Mutating a nanobody against a RelE/ParE family toxin

The target is a type II toxin-antitoxin system RelE/ParE family toxin from Roseobacter sp. AzwK-3b.

Target sequence: MSKTWRLTEKAEQSLYEIALWTFETFGPRQADAYEQDILVKLDDIASSIAHSQSCSILLGSDISEDVRFGRVGAHYLIYVELADSFVLLDVLHQSVDLPRRLAHVLGKTHI

Starting nanobody, numbered sequentially along the chain: QVQLVESGGGSVQAGGSLRLSCAASGYTSSIFAMGWFRQAPGKEREGVAALSTDRSMTYYADSVKGRFTVSLDNAKNTVYLQMNSLKPEDTALYYCAAFAYDSDDGSGNSPKRYWGQGTQVTVSA

Computed backbone of the complex, before any changes:
């Protein structure tokens, strides 16, 4: 039984920016392959077979266990899991300060 | 914030080899990809080769595949371009590029591009 999923406006913009940069830097074949990798990971999440972790492991116990992250290539997919769906909140490159960027994505201020 | 210093350009006869180096300094921990671009007179700048710092993504222009190799020394934040079997059409000004997220930017996925000043490669027939 697969969950449905949708994108926030921020997640959609992030995917567009990733695709554009990958195309301009690594060419169209790498951009297409990377997009397929992301789509496969989203399907794995929807089918409950993807490995993922709660964002609370990075930000502490005041974050819901339903706010999760999973890795694809050089990026983290940040999503909230609901009963019969999930919502992709953002996509973050692995080189960023992940706890700081997660706090920003989730509307929390740390330090 | 990031400075790039290129070296290794020069003149060589067709069939020869050169190795370009580009060392990054400054705020290098946010660099996630480095690469090489070139521009011949009267032509647009074109990508030659690029490599992500985790080495999961690599690019070569079709015109250089099998002849050029891009590599990275993460400990030195230095990208290399080994150019073998050089042809006159490889003559160009070669630019190093680095791609990094600027913490000031707030975008998350719109990386900043840093450019070197370029090093000339001239291949004579």
């Amino acid at each position: 039984m697969s969950k449905t999923w949708r994108l926030t406006e921020k997640a959609e913009q992030s995917l567009y920016e990733i695709a554009l940069w990958t195309f301009e830097t690594f060419g169209p074949r790498q951009a297409d392959a990377y997009e397929q990798d992301i789509l496969v990971k989203l399907d794995d999440i929807a089918s409950s077979i993807a490995h993922s972790q709660s964002c609370s492991i990075l930000l502490g116990s005041d974050i819901s266990e339903d706010v999760r992250f999973g890795r694809v290539g050089a990026h983290y997919l940040i999503y909230v899991e609901l009963a019969d769906s999930f919502v992709l909140l953002d996509v973050l490159h692995q080189s960023v300060d992940l706890p700081r960027r997660l706090a920003h994505v989730l509307g929390k201020t740390h330090i | 914030q990031v400075q790039l210093v290129e070296s290794g350009g020069g003149s060589v006869q067709a069939g020869g080899s050169l190795r370009l180096s580009c060392a990054a300094s400054g705020y290098t921990s946010s660099i996630f990809a480095m690469g090489w671009f070139r521009q011949a007179p009267g032509k647009e700048r074109e990508g030659v080769a690029a490599l992500s710092t985790d080495r999961s993504m690599t690019y070569y222009a079709d015109s250089v595949k099998g002849r050029f190799t891009v590599s990275l020394d993460n400990a030195k934040n230095t990208v290399y371009l080994q150019m073998n079997s050089l042809k006159p059409e490889d003559t160009a000004l070669y630019y190093c590029a680095a791609f990094a997220y600027d913490s000031d930017d707030g975008s998350g996925n719109s990386p900043k591009r840093y450019w070197g000043q370029g090093t000339q490669v001239t291949v004579s027939a």

All structures and binding changes here are a computer model's predictions, and none has been measured.

What happens when the binder's alanine 33, in CDR1, is changed to valine? The mutation is predicted to be deleterious. Ala33 rests against the target's Trp21, and with valine the complex cannot be modelled with confidence. A branched side chain may be too bulky here, though the uncertain structure leaves that a guess. The starting design remains the parent.

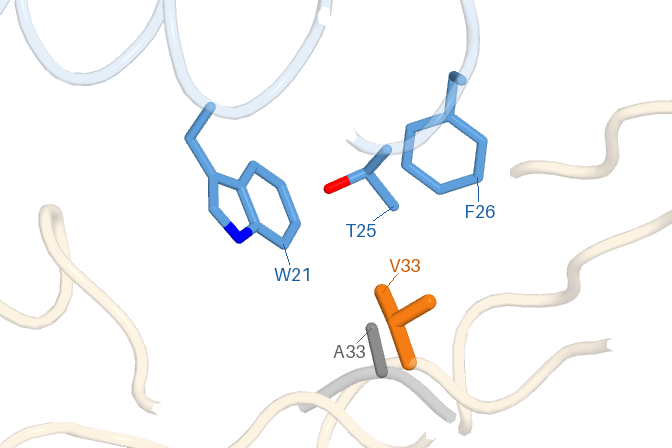
Alanine 33 to valine beside the target's Trp21, Thr25 and Phe26, with the old side chain gray, the new one orange and target residues blue. Here and below, any dashes link polar atoms that lie close in one sampled model; a bond that most other predictions lack is treated as absent in the text.

How does the binder fare with serine 30 to arginine in CDR1 and serine 110 to lysine in CDR3? The pair is predicted to be neutral. Arg30 hydrogen bonds to the backbone of the target's Ser95, which serine only grazed, and the binder's Asp104 gains a salt bridge with the target's Arg100. Lys110 still touches the target's Glu17 but lacks serine's hydrogen bond to it. Gains and losses may cancel, and the parent is unchanged.

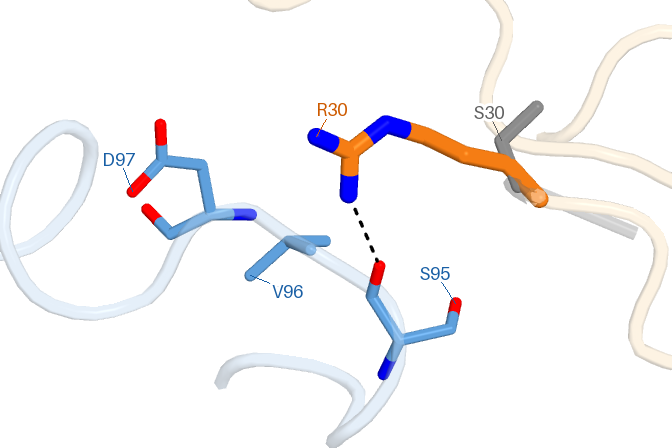
Serine 30 to arginine, with the target's Ser95, Val96 and Asp97.

What does glycine 106 to leucine do in CDR3? Predicted affinity is higher. Glycine hardly reaches the target's Arg101, whereas leucine lies against Arg100, Arg101 and His104 on a target helix and makes a backbone hydrogen bond to Arg101. The backbone of the binder's Ser103 also bonds to Arg100. Although arginine has a charged tip, its stem is hydrocarbon, which probably suits leucine. This variant becomes the parent.

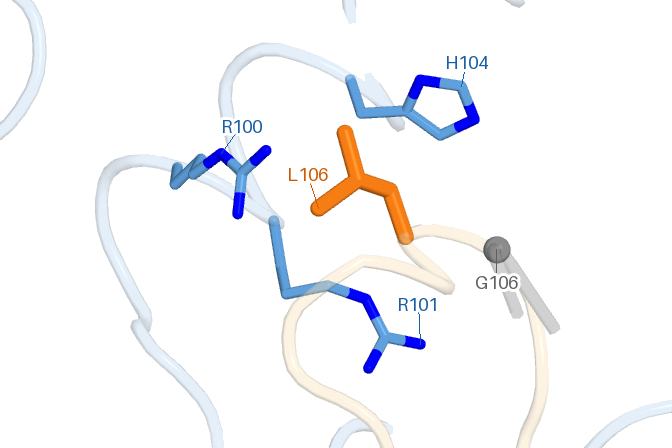
Glycine 106 to leucine, with the target's Arg100, Arg101 and His104.

What follows from methionine 57 to leucine in CDR2, together with leucine 106 to tyrosine? Predicted affinity is lower. Met57 reaches the target's Thr22, Phe26 and Tyr34, while the shorter leucine keeps only Phe26. Tyr106 hydrogen bonds to the target's Arg100 and still touches Arg101 and His104, but the backbone bonds from binder residues 103, 106 and 108 to those arginines disappear. The binder's Asn109 also stops leaning on the target's Ser14. Either mutation could be responsible, and neither is kept.

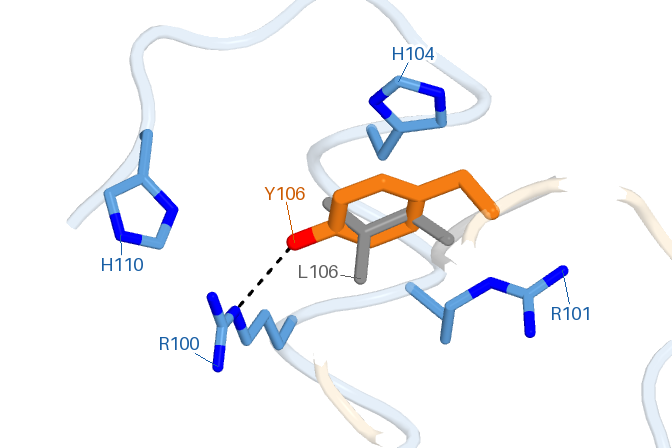
Leucine 106 to tyrosine, with the target's Arg100, Arg101, His104 and His110.

What is the effect of leucine 51 to phenylalanine in CDR2? It is predicted to be beneficial. Both side chains only brush the target's Phe26, so the contacts do not explain the gain. This position usually faces a nanobody's core, where a larger side chain might steady the loop. Phe51 joins Leu106 in the parent.

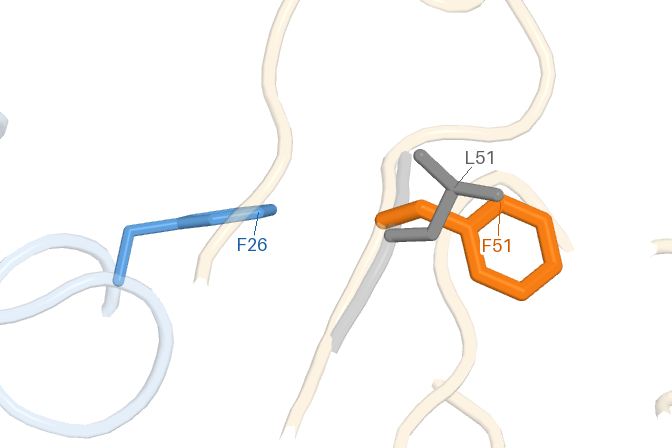
Leucine 51 to phenylalanine, with the target's Phe26.

How does tyrosine 101 to arginine, in CDR3, compare? Predicted affinity is much lower. Tyrosine's ring sits against the target's His93 and Val96, while arginine merely skims Ser95. The rest of the loop shifts too: binder residues 106 to 108 lose contacts with the target's Arg100, Lys10 and Arg101, and the binder's Asp105 approaches the like-charged target residue Glu17. New hydrogen bonds from the binder's Ser107 to the target's Asp90 and His93 evidently do not compensate. Tyr101 stays.

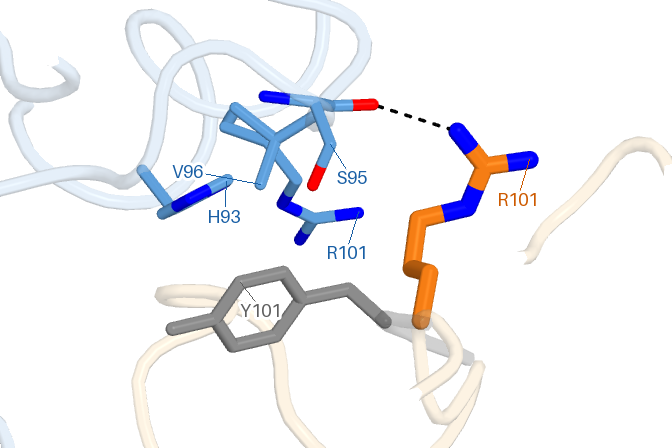
Tyrosine 101 to arginine, with the target's His93, Ser95, Val96 and Arg101.

What about phenylalanine 51 to valine in the binder? This is predicted to be deleterious. Contact with the target's Phe26 is marginal before and after, again offering no explanation. Phenylalanine now outperforms both smaller hydrophobic residues, which fits a role in filling space within the nanobody, and it is retained.

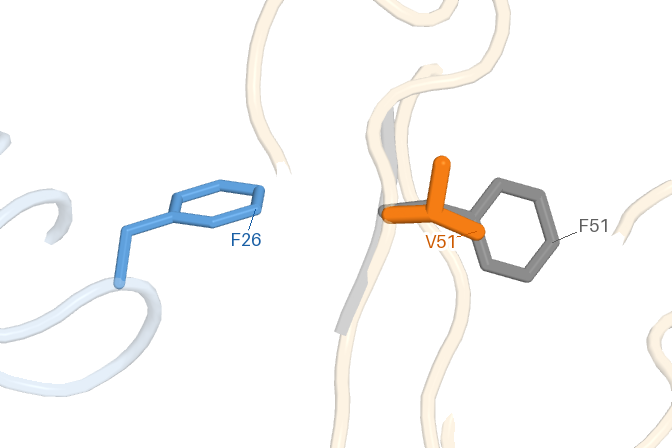
Phenylalanine 51 to valine, with the target's Phe26.

What happens to CDR3 with leucine 106 to lysine and asparagine 109 to histidine? The combination is predicted to be strongly deleterious. Lys106 gives up leucine's hold on the target's Arg100 and Arg101, perhaps through charge repulsion, and scarcely meets His104. Asn109 hydrogen bonds to the target's Ser14, Glu17 and Val91 and touches Ile18; histidine moves to Lys10 and Gln13 instead. The binder's Ser110 gains a hydrogen bond to Glu17, but its Gly108 loses one to Arg101. The mutations' effects cannot be separated, and both are dropped.

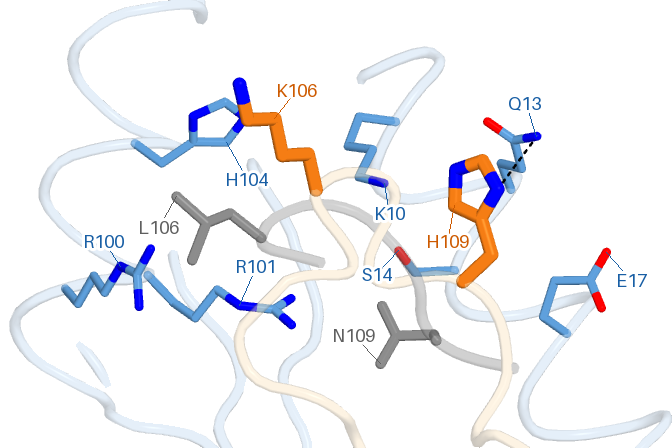
Asparagine 109 to histidine and leucine 106 to lysine, with the target's Lys10, Gln13, Ser14, Glu17, Arg100, Arg101 and His104.

How does the binder respond to tyrosine 59 to asparagine in CDR2? Predicted affinity is lower. Tyrosine covers the target's Phe26 and Gly27, where a helix gives way to a loop. Asparagine still touches Phe26 and adds a hydrogen bond to its backbone, but leaves Gly27. The ring's coverage seems worth more than the new bond, and the parent keeps Tyr59.

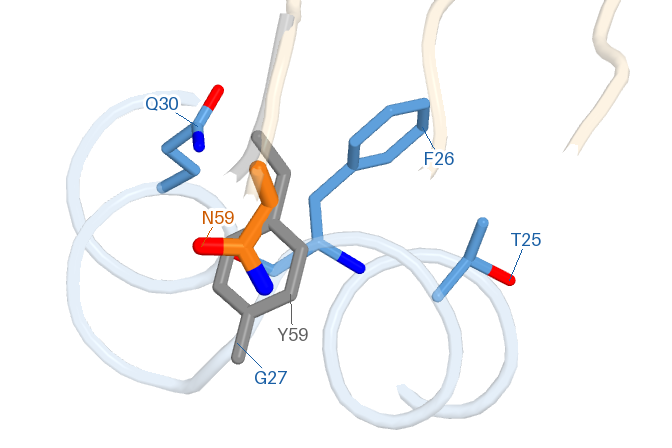
Tyrosine 59 to asparagine, with the target's Thr25, Phe26, Gly27 and Gln30.

What comes of serine 52 to valine with aspartate 54 to histidine, both in CDR2? Predicted affinity is much lower. In the parent, Ser52 lightly touches the target's Phe26 and Asp54 hydrogen bonds to the target's Gln94. The variant has no reliable modelled position on the target, so its contacts are unknown. Crowding or loss of that bond could contribute, and neither mutation is carried forward.

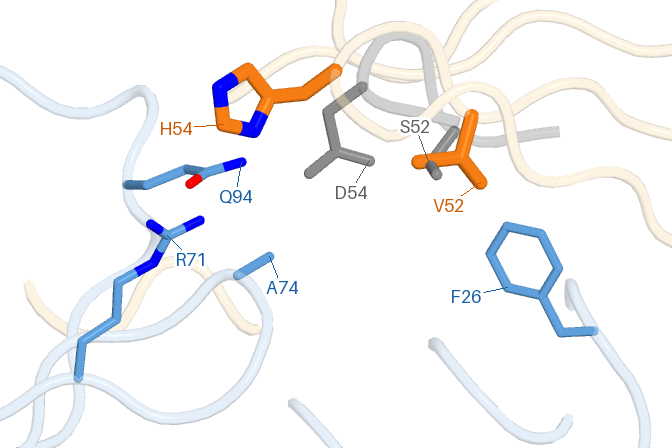
Aspartate 54 to histidine and serine 52 to valine, overlaid on the parent's pose, with the target's Phe26, Arg71, Ala74 and Gln94.

What does phenylalanine 99 to leucine do in CDR3? The mutation is predicted to be deleterious. Phenylalanine contacts the target's Trp21 and Thr25, but leucine reaches only Thr25. The binder's Ala33 also loses Trp21, and its Arg113 trades a salt bridge with the target's Glu24 for a hydrogen bond to Thr25. Although the binder's Tyr101 gains a hydrogen bond to Trp21, the tryptophan appears better served by an aromatic neighbor at 99. Phe99 remains.

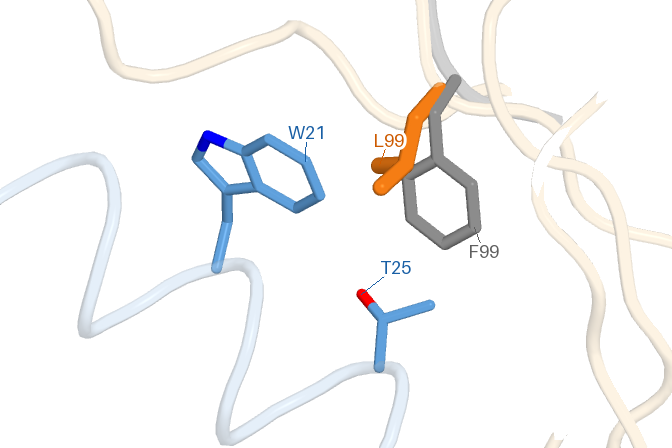
Phenylalanine 99 to leucine, with the target's Trp21 and Thr25.

What if the binder's alanine 33 is changed to methionine? Predicted affinity is much lower. Alanine's methyl group meets the target's Trp21, whereas the methionine variant yields no trustworthy structure of the complex. The result suggests too little room even for a flexible side chain, and Ala33 stays.

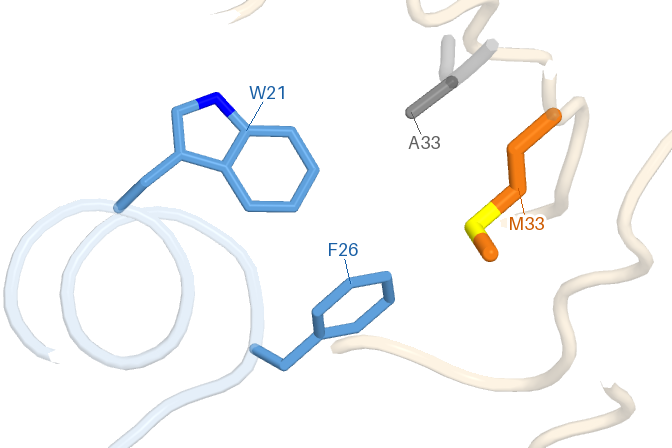
Alanine 33 to methionine, with the target's Trp21 and Phe26.

How does alanine 33 to valine behave in the present parent, which carries Phe51 and Leu106? It is predicted to be strongly deleterious. This time the contacts can be read: valine keeps the target's Trp21 and also reaches Phe26. However, the binder's Ala50 loses the target's Phe26, and its Phe99 loses the target's Thr25. Extra bulk at 33 seems to hold its neighbors away from the target, which would fit the methionine result too. The parent is unchanged.

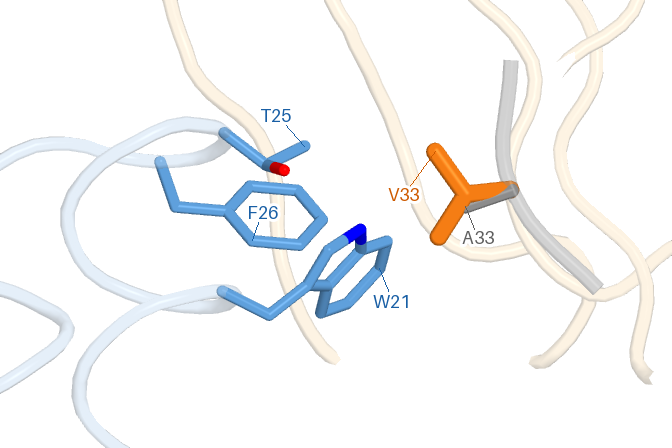
Alanine 33 to valine, with the target's Trp21, Thr25 and Phe26.

What is the outcome of tyrosine 59 to tryptophan in the binder? Predicted affinity is lower. Like asparagine, tryptophan touches the target's Phe26 and hydrogen bonds to its backbone, but loses Gly27. The backbone bond from the binder's Thr58 to the target's Gln30 goes as well. With both a smaller and a larger replacement falling short, tyrosine's particular shape probably matters, and it is kept.

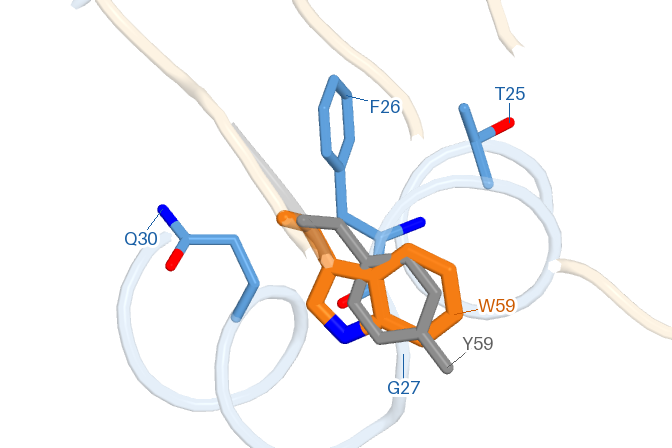
Tyrosine 59 to tryptophan, with the target's Thr25, Phe26, Gly27 and Gln30.

How does tyrosine 101 to proline affect the binder? The change is predicted to be strongly deleterious. Proline touches the target's Ser95 in place of His93 and Val96. Much as with arginine, binder residues 106 to 108 lose parent contacts, the binder's Asp105 nears the target's Glu17, and its Ser107 forms new hydrogen bonds, here to the target's Lys10 and Asp90. Such different replacements causing similar shifts suggests that tyrosine anchors the loop. Tyr101 is retained.

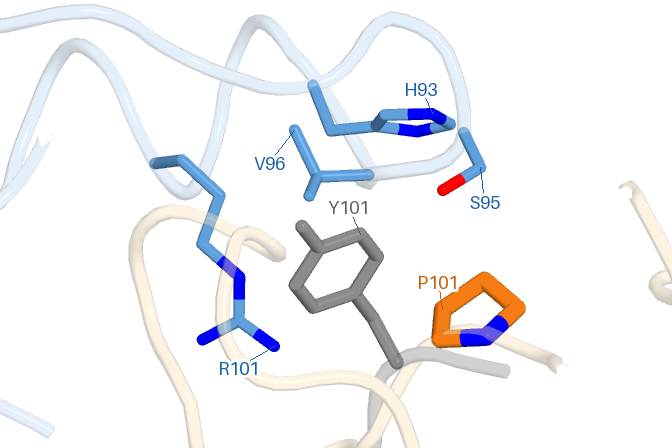
Tyrosine 101 to proline, with the target's His93, Ser95, Val96 and Arg101.

What happens with phenylalanine 32 to tryptophan in CDR1? Predicted affinity is much lower. Phenylalanine contacts the target's Trp21 and His93, and tryptophan keeps both while adding Phe26. These contacts do not account for the drop, though the larger ring may strain a snug site. The parent keeps Phe32.

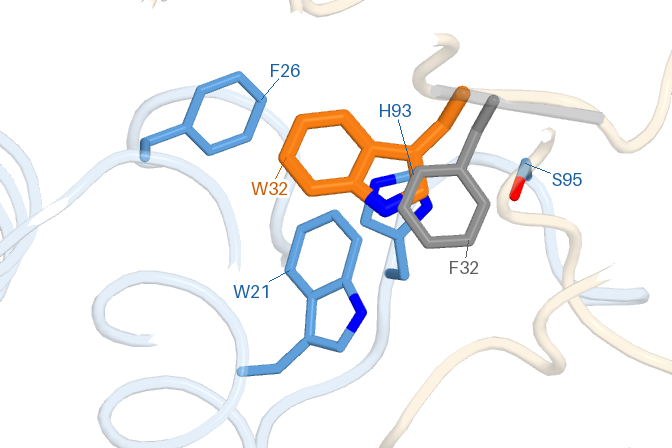
Phenylalanine 32 to tryptophan, with the target's Trp21, Phe26, His93 and Ser95.

What results from alanine 50 to serine in CDR2, combined with glycine 108 to glutamine in CDR3? The pair is predicted to be beneficial. Ser50 preserves alanine's contact with the target's Phe26, reaches Thr25 and hydrogen bonds to its backbone. Gln108 keeps glycine's backbone bond to the target's Arg101, while the binder's Asn109 loses its bonds to the target's Glu17 and Val91 and its contact with Ile18. Serine's hydroxyl is a plausible source of the gain, but neither mutation is tested alone. Both enter the parent.

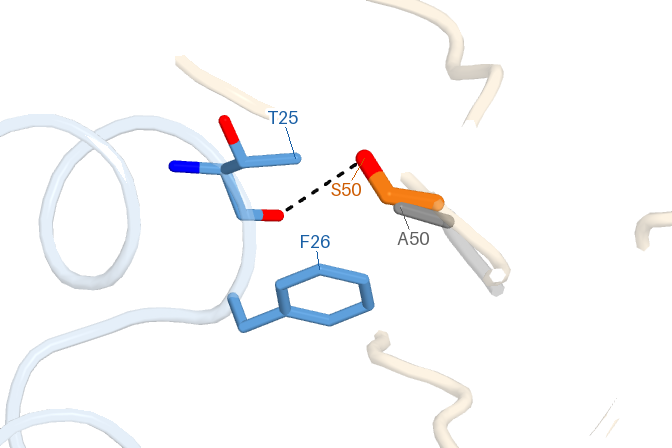
Alanine 50 to serine, with the target's Thr25 and Phe26.

What does leucine 106 to glutamate do in the binder? It is predicted to be strongly deleterious. Leucine nestles against the target's Arg100, Arg101 and His104, whereas glutamate makes no consistent contact with the target, despite carrying the opposite charge to those arginines. The patch appears to reward hydrophobic fit more than charge pairing. Leu106 stays.

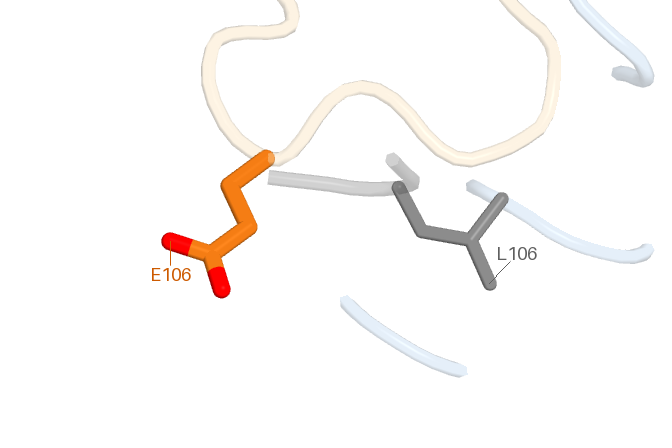
Leucine 106 to glutamate, with the parent overlaid on the variant's pose and no target residues drawn.

The best design carries alanine 50 to serine, leucine 51 to phenylalanine, glycine 106 to leucine and glycine 108 to glutamine. Its interface is modelled with confidence, and its predicted affinity is much higher than that of the starting nanobody.

Final sequence: QVQLVESGGGSVQAGGSLRLSCAASGYTSSIFAMGWFRQAPGKEREGVASFSTDRSMTYYADSVKGRFTVSLDNAKNTVYLQMNSLKPEDTALYYCAAFAYDSDDLSQNSPKRYWGQGTQVTVSA

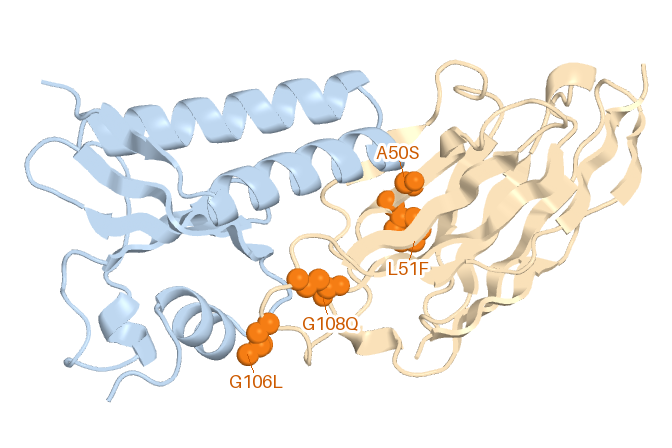
The whole final complex, with the target pale blue, the binder pale orange and the side chains that differ from the start as orange spheres.

The predictions favor a close fit around the target's Trp21, Thr25 and Phe26. On the binder, that means phenylalanine at 32 and 99, a small alanine at 33 and tyrosine at 59, which also covers the target's Gly27. Serine fits at 50 when paired with glutamine at 108, and phenylalanine is preferred at 51 despite having little direct contact. In CDR3, the model favors tyrosine at 101 against the target's His93 and Val96, and leucine at 106 against the target's Arg100, Arg101 and His104.

Polar contacts surround these positions, although their separate contributions are untested. The binder's Asp54 bonds to the target's Gln94, its Asn109 to the target's Lys10, Gln13 and Ser14, and its Arg113 and Asp62 form salt bridges with the target's Glu24 and Arg29, respectively.

The predictions argue against added bulk at binder positions 32 and 33, giving up the rings at 51, 59, 99 or 101, and placing a charge at 106. Above all, they disfavor buying a new hydrogen bond at the cost of a well-seated aromatic side chain.